Nanobody designs against bacterial signal peptidase I

The target is bacterial signal peptidase I.

Target sequence: MFPTFKSGQHVLVSRAYWLVGPIKDNDVVVLTDTGPTGYIIKRVMWSAGETVNWKWAPENYDIRKGPFVVPPGCVYVLGDNRPESEDSRKFGPRKVEEILGKVLVR

Starting nanobody, numbered sequentially along the chain: QVQLQESGGGLVQAGGSLRLSCAASGRISSDYLIGWFRQAPGKEREFVAAVILSNGKTYNADSVKGRFTISRDNAKNTVSLQMNSLKPEDTAVYYCAAEDLSKLRPNPFEYWGQGTQVTVSS

Folding the sequences together gives this model.
Amino acid sequence: MFPTFKSGQHVLVSRAYWLVGPIKDNDVVVLTDTGPTGYIIKRVMWSAGETVNWKWAPENYDIRKGPFVVPPGCVYVLGDNRPESEDSRKFGPRKVEEILGKVLVR
Amino acid sequence: QVQLQESGGGLVQAGGSLRLSCAASGRISSDYLIGWFRQAPGKEREFVAAVILSNGKTYNADSVKGRFTISRDNAKNTVSLQMNSLKPEDTAVYYCAAEDLSKLRPNPFEYWGQGTQVTVSS
């Protein structure tokens, strides 16, 4: 079941990527989640093949293995409120199939 | 639900202009994206243009860019397509369609009109 967004959140979303554009870095996306709402909203910071800045790497990543590179077919997401966000630093990269749509901006 | 009714189709000579209108009724809101698709005989339906009602952001297919202008009238819940410099290749049935941007659906454009014929003669 796809989520319904309330007017109090005022979020416009679409998955018509052929129209509104492909998902790219800095897009805000809606992802599936196991929490109470069934979804989370996060910003794509790095896409497949890109190197995640060491400051934002997964919390358990052993930096001695070299820089963390986003796997094929995945995105690495962060919440805009960095200190309070549970995001890819905790749960790792997310597969693009888990993206329900992207938030539209002006 | 949402109902869409197209109007303004007809026969026009190449180089001419025509204005299509789409009237939306029912449970419509400014959170909708309303636009136009077209389908010529024997061809697949193709996107033409669309506008987000709340902020006026427009999208245009490359094939009509510079010739067609989409506009909205939120007071009347209508969306219009001004078609200039018409070519015989623009001949098609034009459909109004809508997507509710306040929720995600498996198929984004879920509401469709019945279509209006546009015929461009040479």

All structures and binding effects described here are predicted by computation, and none is measured at the bench.

My read on Pro106→Arg is a large loss in predicted affinity. In the binder's CDR3, the proline rests against target Phe2, while the arginine design has no reliable bound arrangement. A long, charged side chain may fit poorly where a compact ring sat. The starting design remains the incumbent.

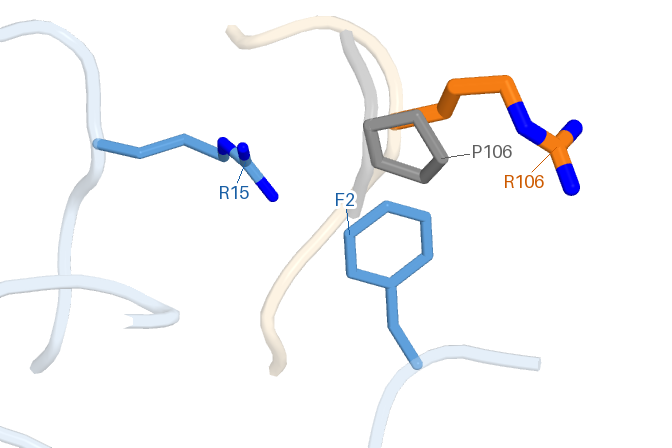
Pro106→Arg near target Phe2 and Arg15, with the old side chain in gray, the new one in orange and target residues in blue. Here and below, any dashes link polar atoms that lie close in one sampled model; the discussion ignores those that don't recur across predictions.

Set against the incumbent, Lys57→Tyr comes out far better in predicted binding. The CDR2 lysine has no consistent partner, whereas the tyrosine lies against target Arg106. An aromatic ring is a good surface for an arginine, and removing a nearby positive charge may also help. This design becomes the incumbent.

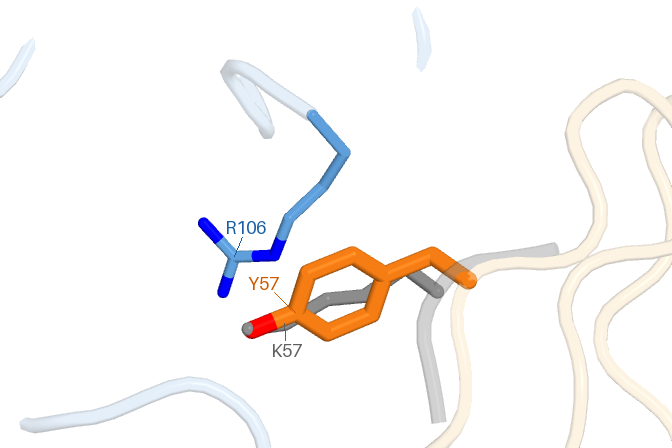
Lys57→Tyr beside target Arg106.

If Ser102→Thr/Leu104→Phe is made in CDR3, the binder is expected to bind less well. Ser102 has a backbone hydrogen bond with target Phe5, but the threonine only grazes target Val11 and Leu12. The phenylalanine keeps the leucine's contacts with target Val13, Val30 and Leu100 and adds Tyr39, while losing Phe2, Pro3, Phe5, Ser14 and Gly101. Binder Pro106 also loses its backbone hydrogen bond to target Arg15. Neither replacement can be blamed alone, and the incumbent stays.

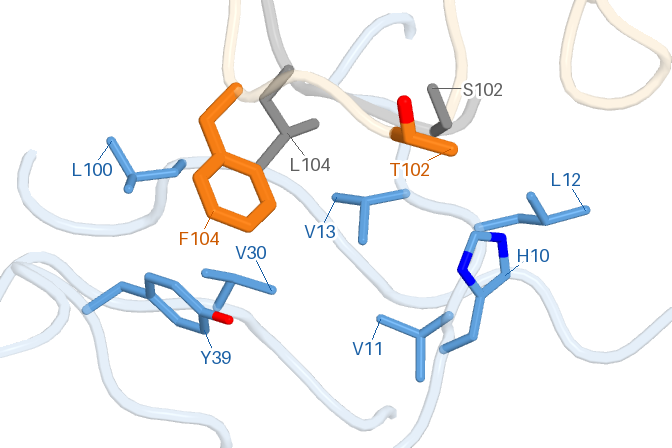
Ser102→Thr/Leu104→Phe among target His10, Val11, Leu12, Val13, Val30, Tyr39 and Leu100.

In the Arg105→Gly/Pro106→Ser variant, predicted recognition of the target improves. Arg105 in CDR3 only brushes target Phe2 and Arg15, but the glycine hydrogen-bonds through its backbone to target Arg15 and to the main chain of Leu100. Ser106 gives up the proline's Phe2 contact and keeps the backbone bond to Arg15. Binder Leu104 gains target Tyr39 and loses Ser14 and Gly101. A more flexible loop may bring its backbone closer, though the credit belongs to the pair. Both replacements enter the incumbent.

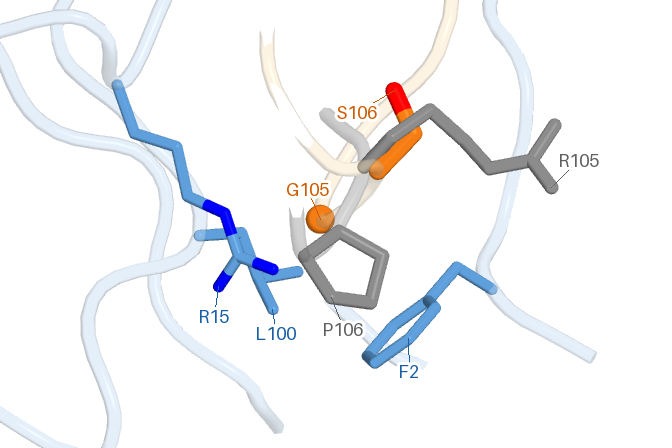
Arg105→Gly/Pro106→Ser near target Phe2, Arg15 and Leu100, with the old binder laid onto the new pose.

Gly105→Glu reads as a loss in predicted affinity. Both of the glycine's backbone bonds disappear, and the glutamate merely skims target Arg15 despite their opposite charges. Binder Ser102 loses its bond with target Phe5, and binder Leu104 leaves Pro3 and Phe5. Binder Asp31 gains a hydrogen bond to target His10, evidently too little to compensate. The loop seems to need glycine's small size or flexibility here, and the incumbent keeps it.

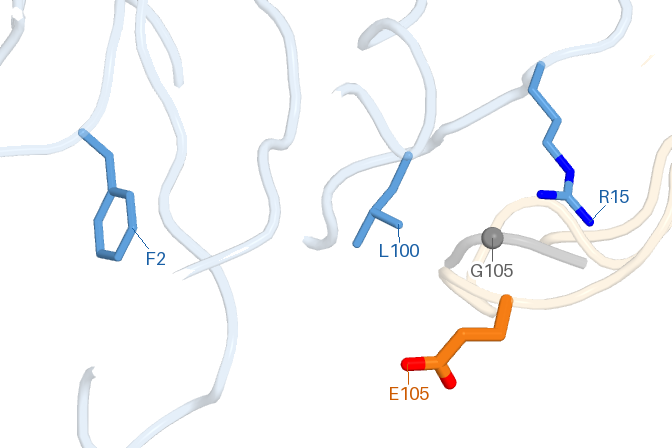
Gly105→Glu near target Phe2, Arg15 and Leu100.

Compared with the incumbent, Phe109→Ile is far worse in modelled binding. This CDR3 phenylalanine sits against the target's helical Trp18 and Leu19, a patch also touched by framework Phe37 and Phe47 of the binder. With isoleucine, no dependable complex emerges. Hydrophobicity alone seems insufficient, and the broad, flat ring probably matters. Phe109 stays.

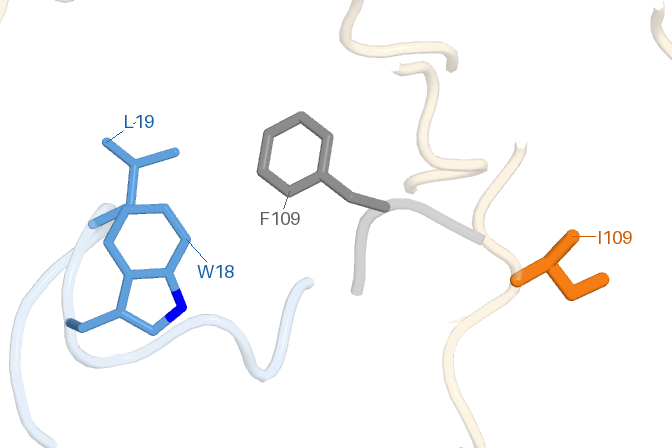
Phe109→Ile beside target Trp18 and Leu19, with the variant laid onto the earlier design's pose.

With Ile52→Leu in CDR2, the binder is predicted to hold the target less well. The isoleucine lightly touches target Leu12, Leu104 and Arg106, and the leucine makes firmer contact with Leu12 and Arg106. In CDR3, however, Ser102 loses its backbone bond with target Phe5, and the binder's own Leu104 loses Pro3 and Phe5. The altered branching may shift the neighbouring loop, but the contacts give no clear cause. The incumbent is unchanged.

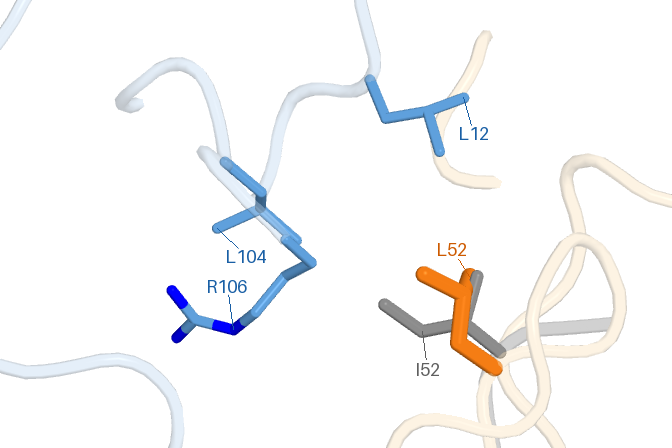
Ile52→Leu near target Leu12, Leu104 and Arg106.

In the Leu33→Val/Leu101→Ala variant, predicted recognition is far poorer. Leu33 in CDR1 is only at the edge of target Leu19. Leu101 in CDR3 nestles against target Leu12 and Leu104 and shares a backbone hydrogen bond with Val13. With both shortened, the binder finds no convincing placement. Lost hydrophobic bulk at 101 is the likelier cause, though the pair cannot establish that. Both leucines stay.

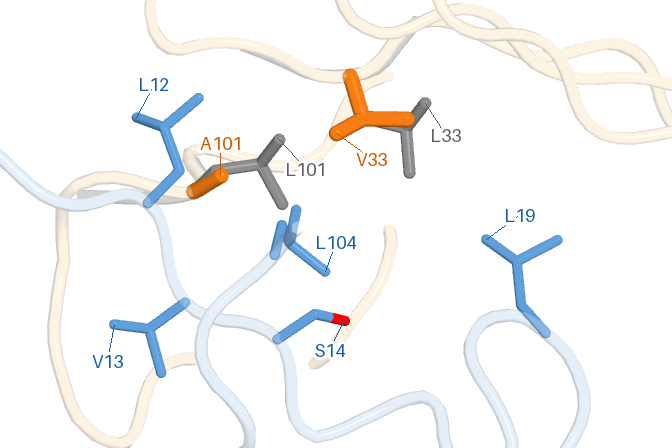
Leu33→Val/Leu101→Ala near target Leu12, Val13, Ser14, Leu19 and Leu104.

My read on Leu104→Phe alone is a gain in predicted affinity. The CDR3 ring keeps target Val13, Val30, Tyr39 and Leu100, trading Pro3 and Phe5 for Val11, and plausibly fills this hydrophobic hollow more fully. Binder Asp31 gains a hydrogen bond to target His10, while Ser102 loses its bond with Phe5, so that bond appears dispensable. The earlier design with this phenylalanine also carried Thr102, Arg105 and Pro106, so either the threonine or the different loop could explain its setback. Phe104 joins the incumbent.

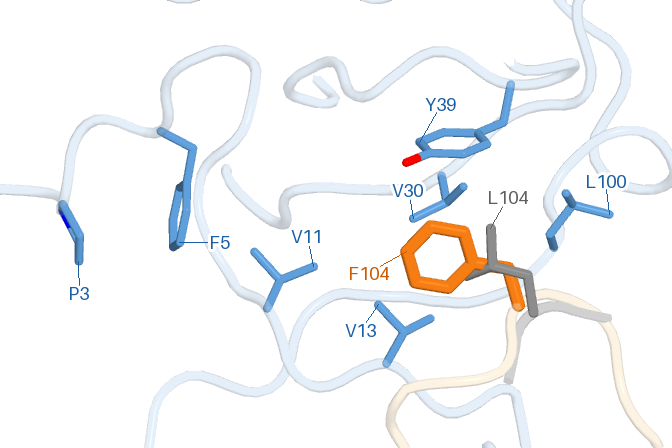
Leu104→Phe among target Pro3, Phe5, Val11, Val13, Val30, Tyr39 and Leu100.

Against the incumbent, Ser106→Glu comes out far worse in predicted binding. The serine's backbone hydrogen bond to target Arg15 gives way to a glancing contact, with no salt bridge. Taken with the arginine tried here earlier, this suggests that the CDR3 position suits compact residues over long ones of either charge. Ser106 stays.

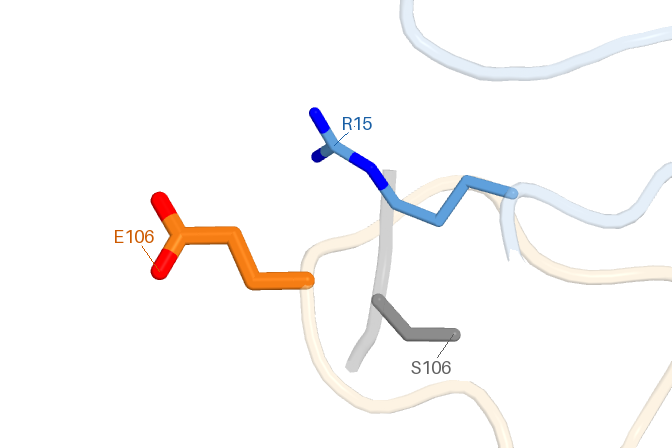
Ser106→Glu beside target Arg15.

If Asp31→Ala is made, the binder is expected to bind about equally well. The CDR1 aspartate hydrogen-bonds to target His10 and leans on Leu12, while the alanine retains only a faint touch on Leu12. These contacts apparently add little, perhaps because water serves the aspartate about as well. With no clear gain, the incumbent keeps Asp31.

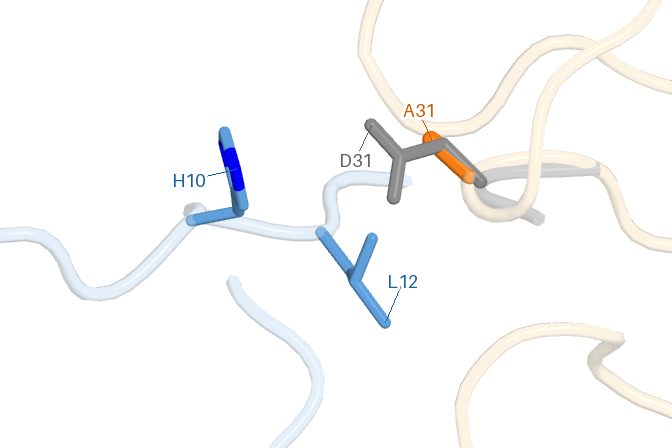
Asp31→Ala near target His10 and Leu12.

In the Glu99→Lys/Ser102→Asn variant, modelled recognition is much weaker. In CDR3, Glu99 hydrogen-bonds to target Ser14, and Ser102 by now only brushes Val11. The new design yields no trustworthy bound structure. Reversing the charge at 99 removes a hydrogen-bond acceptor and is the more obvious suspect, but the asparagine may contribute. Neither is kept.

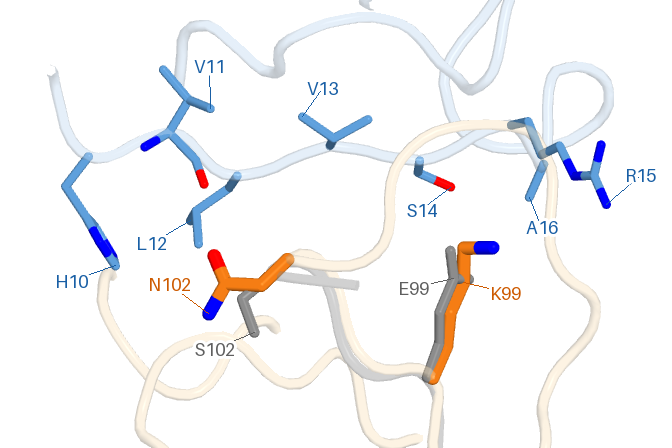
Glu99→Lys/Ser102→Asn along target His10 to Ala16, with the variant laid onto the earlier design's pose.

Gly105→Gln/Pro108→Trp reads as a large loss in predicted affinity. The glycine supplies backbone bonds to target Arg15 and Leu100, and Pro108 fits against Arg15 and Ala16. With both CDR3 residues enlarged, the binding arrangement becomes uncertain. Crowding at either position, or loss of the proline's rigidity, could be responsible. The incumbent stands.

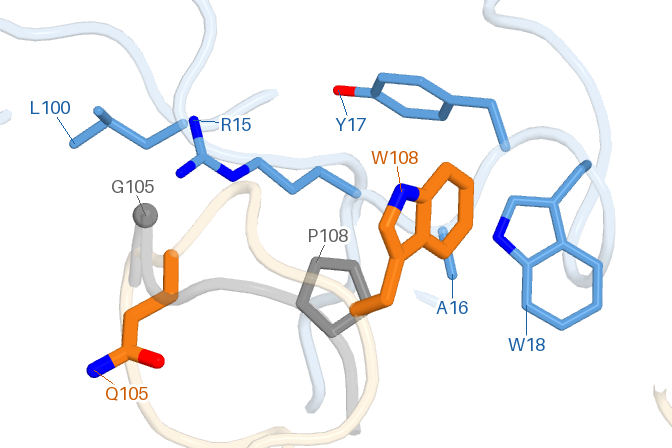
Gly105→Gln/Pro108→Trp near target Arg15, Ala16, Tyr17, Trp18 and Leu100, with the variant laid onto the earlier design's pose.

Relative to the incumbent, Gly105→Pro is worse in computed binding. The proline touches target Leu100 but loses the glycine's backbone bonds, consistent with its restricted geometry and lack of an amide hydrogen. Binder Ser106 picks up contact with target Ser14 and hydrogen bonds to the backbones of Arg15 and Leu100, while Phe104 loses Val11. The rearranged loop apparently compensates only in part. Gly105 stays.

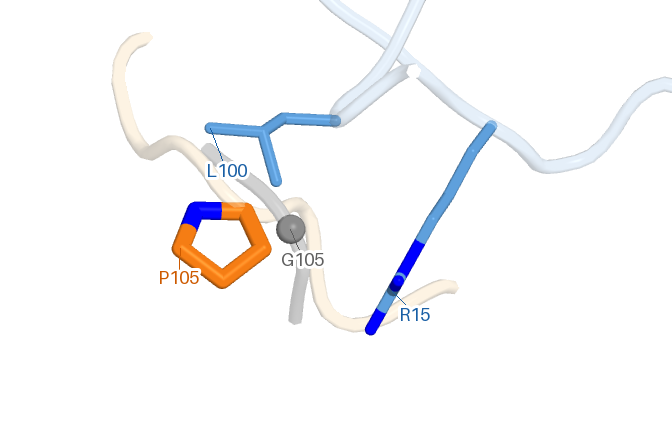
Gly105→Pro beside target Arg15 and Leu100.

With Gly105→Arg/Asn107→Lys in CDR3, the binder is predicted to bind far less well. The arginine reaches the backbone of target Gly38, giving up the glycine's bonds to Arg15 and Leu100, and binder Phe104 loses target Val11. Lys107, like the asparagine, hardly meets target Arg15. Added positive charge near that arginine may compound the loss of glycine, though the effects cannot be separated. The incumbent is retained.

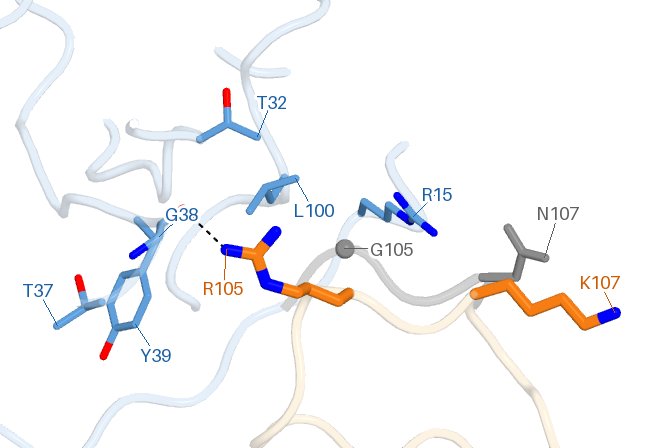
Gly105→Arg/Asn107→Lys near target Arg15, Thr32, Thr37, Gly38, Tyr39 and Leu100.

In the Tyr59→Gly variant, predicted recognition falls sharply. The CDR2 tyrosine covers the target's helical Leu19 and Val20 and hydrogen-bonds to its Arg106. Glycine has no side chain for either job, and the design has no well-defined binding mode. Tyr59 stays.

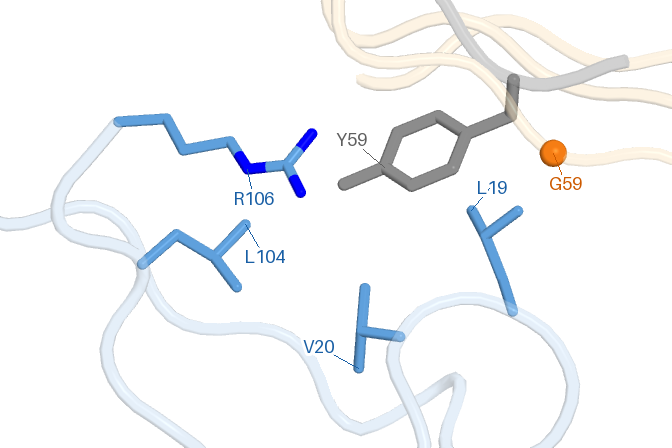
Tyr59→Gly near target Leu19, Val20, Leu104 and Arg106.

My read on Tyr59→Ile is a large drop in predicted affinity. Isoleucine keeps target Leu19 but loses Val20 and the hydrogen bond to Arg106. Binder Tyr57 also parts from that arginine, and binder Ser106 loses its bond to target Arg15. A shorter, purely hydrophobic side chain seems unable to span the site. The incumbent holds.

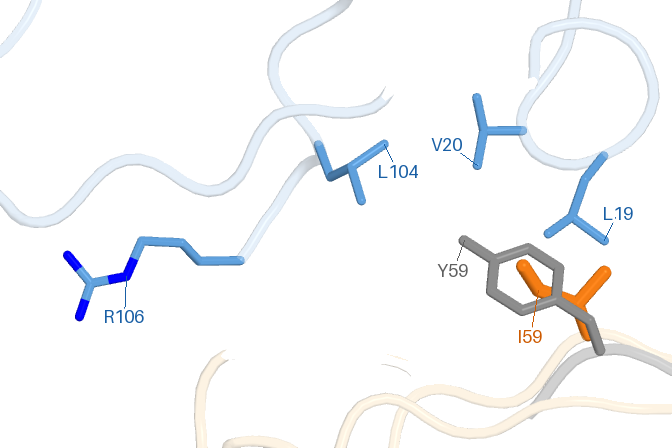
Tyr59→Ile near target Leu19, Val20, Leu104 and Arg106.

Set against the incumbent, Tyr59→Arg is far worse in predicted binding. No credible complex is obtained to replace the tyrosine's contacts. Arginine has length, but would bring positive charge near target Arg106 and a polar group to Leu19 and Val20. Together, the replacements at 59 suggest that tyrosine's combination of ring and hydroxyl suits this spot. It stays.

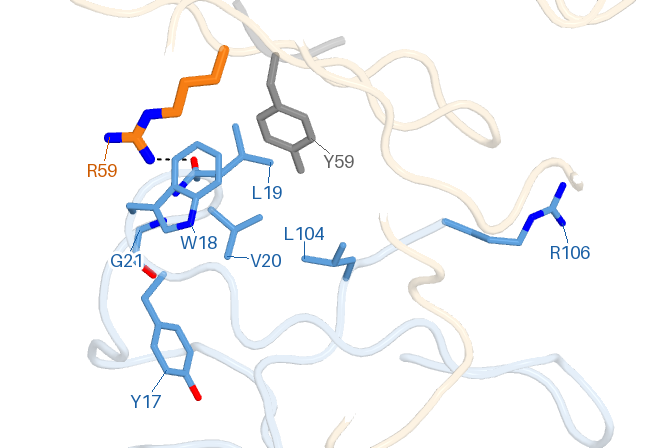
Tyr59→Arg near target Tyr17 to Gly21, Leu104 and Arg106.

The best design overall carries Lys57→Tyr/Leu104→Phe/Arg105→Gly/Pro106→Ser. It is predicted to bind far better than the start, and its modelled interface is confident.

Final sequence: QVQLQESGGGLVQAGGSLRLSCAASGRISSDYLIGWFRQAPGKEREFVAAVILSNGYTYNADSVKGRFTISRDNAKNTVSLQMNSLKPEDTAVYYCAAEDLSKFGSNPFEYWGQGTQVTVSS

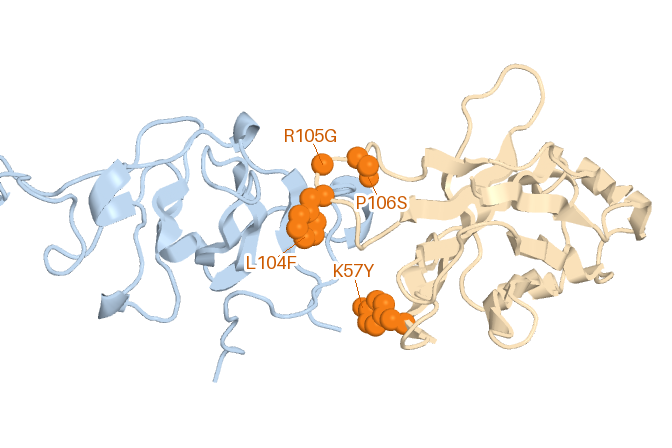
The whole final complex, with the target in pale blue, the binder in pale orange and the side chains that differ from the start as orange spheres.

For this target, the predictions favor aromatic cover over the helical Trp18, Leu19 and Val20, supplied by binder Phe109 and Tyr59 alongside the untested Phe37 and Phe47. Target Arg106 is well served by the ring of Tyr57 and a hydrogen bond from Tyr59. The hollow formed by target Val11, Val13, Val30, Tyr39 and Leu100 takes a large hydrophobic residue at binder 104, with phenylalanine preferred when Gly105 and Ser106 follow it.

The predictions also favor glycine at binder 105 and a compact residue at 106, keeping backbone bonds to target Arg15 and Leu100. Binder Leu101 against target Leu12, Glu99 at Ser14 and Pro108 at Arg15 and Ala16 are worth preserving, although each was changed only as part of a pair. Ile52 is preferred to leucine, while position 31 tolerates alanine. The changes to avoid are losing the rings at 59 or 109, giving up glycine at 105, and placing long charged side chains at 105 or 106, even where their charge looks complementary to the target.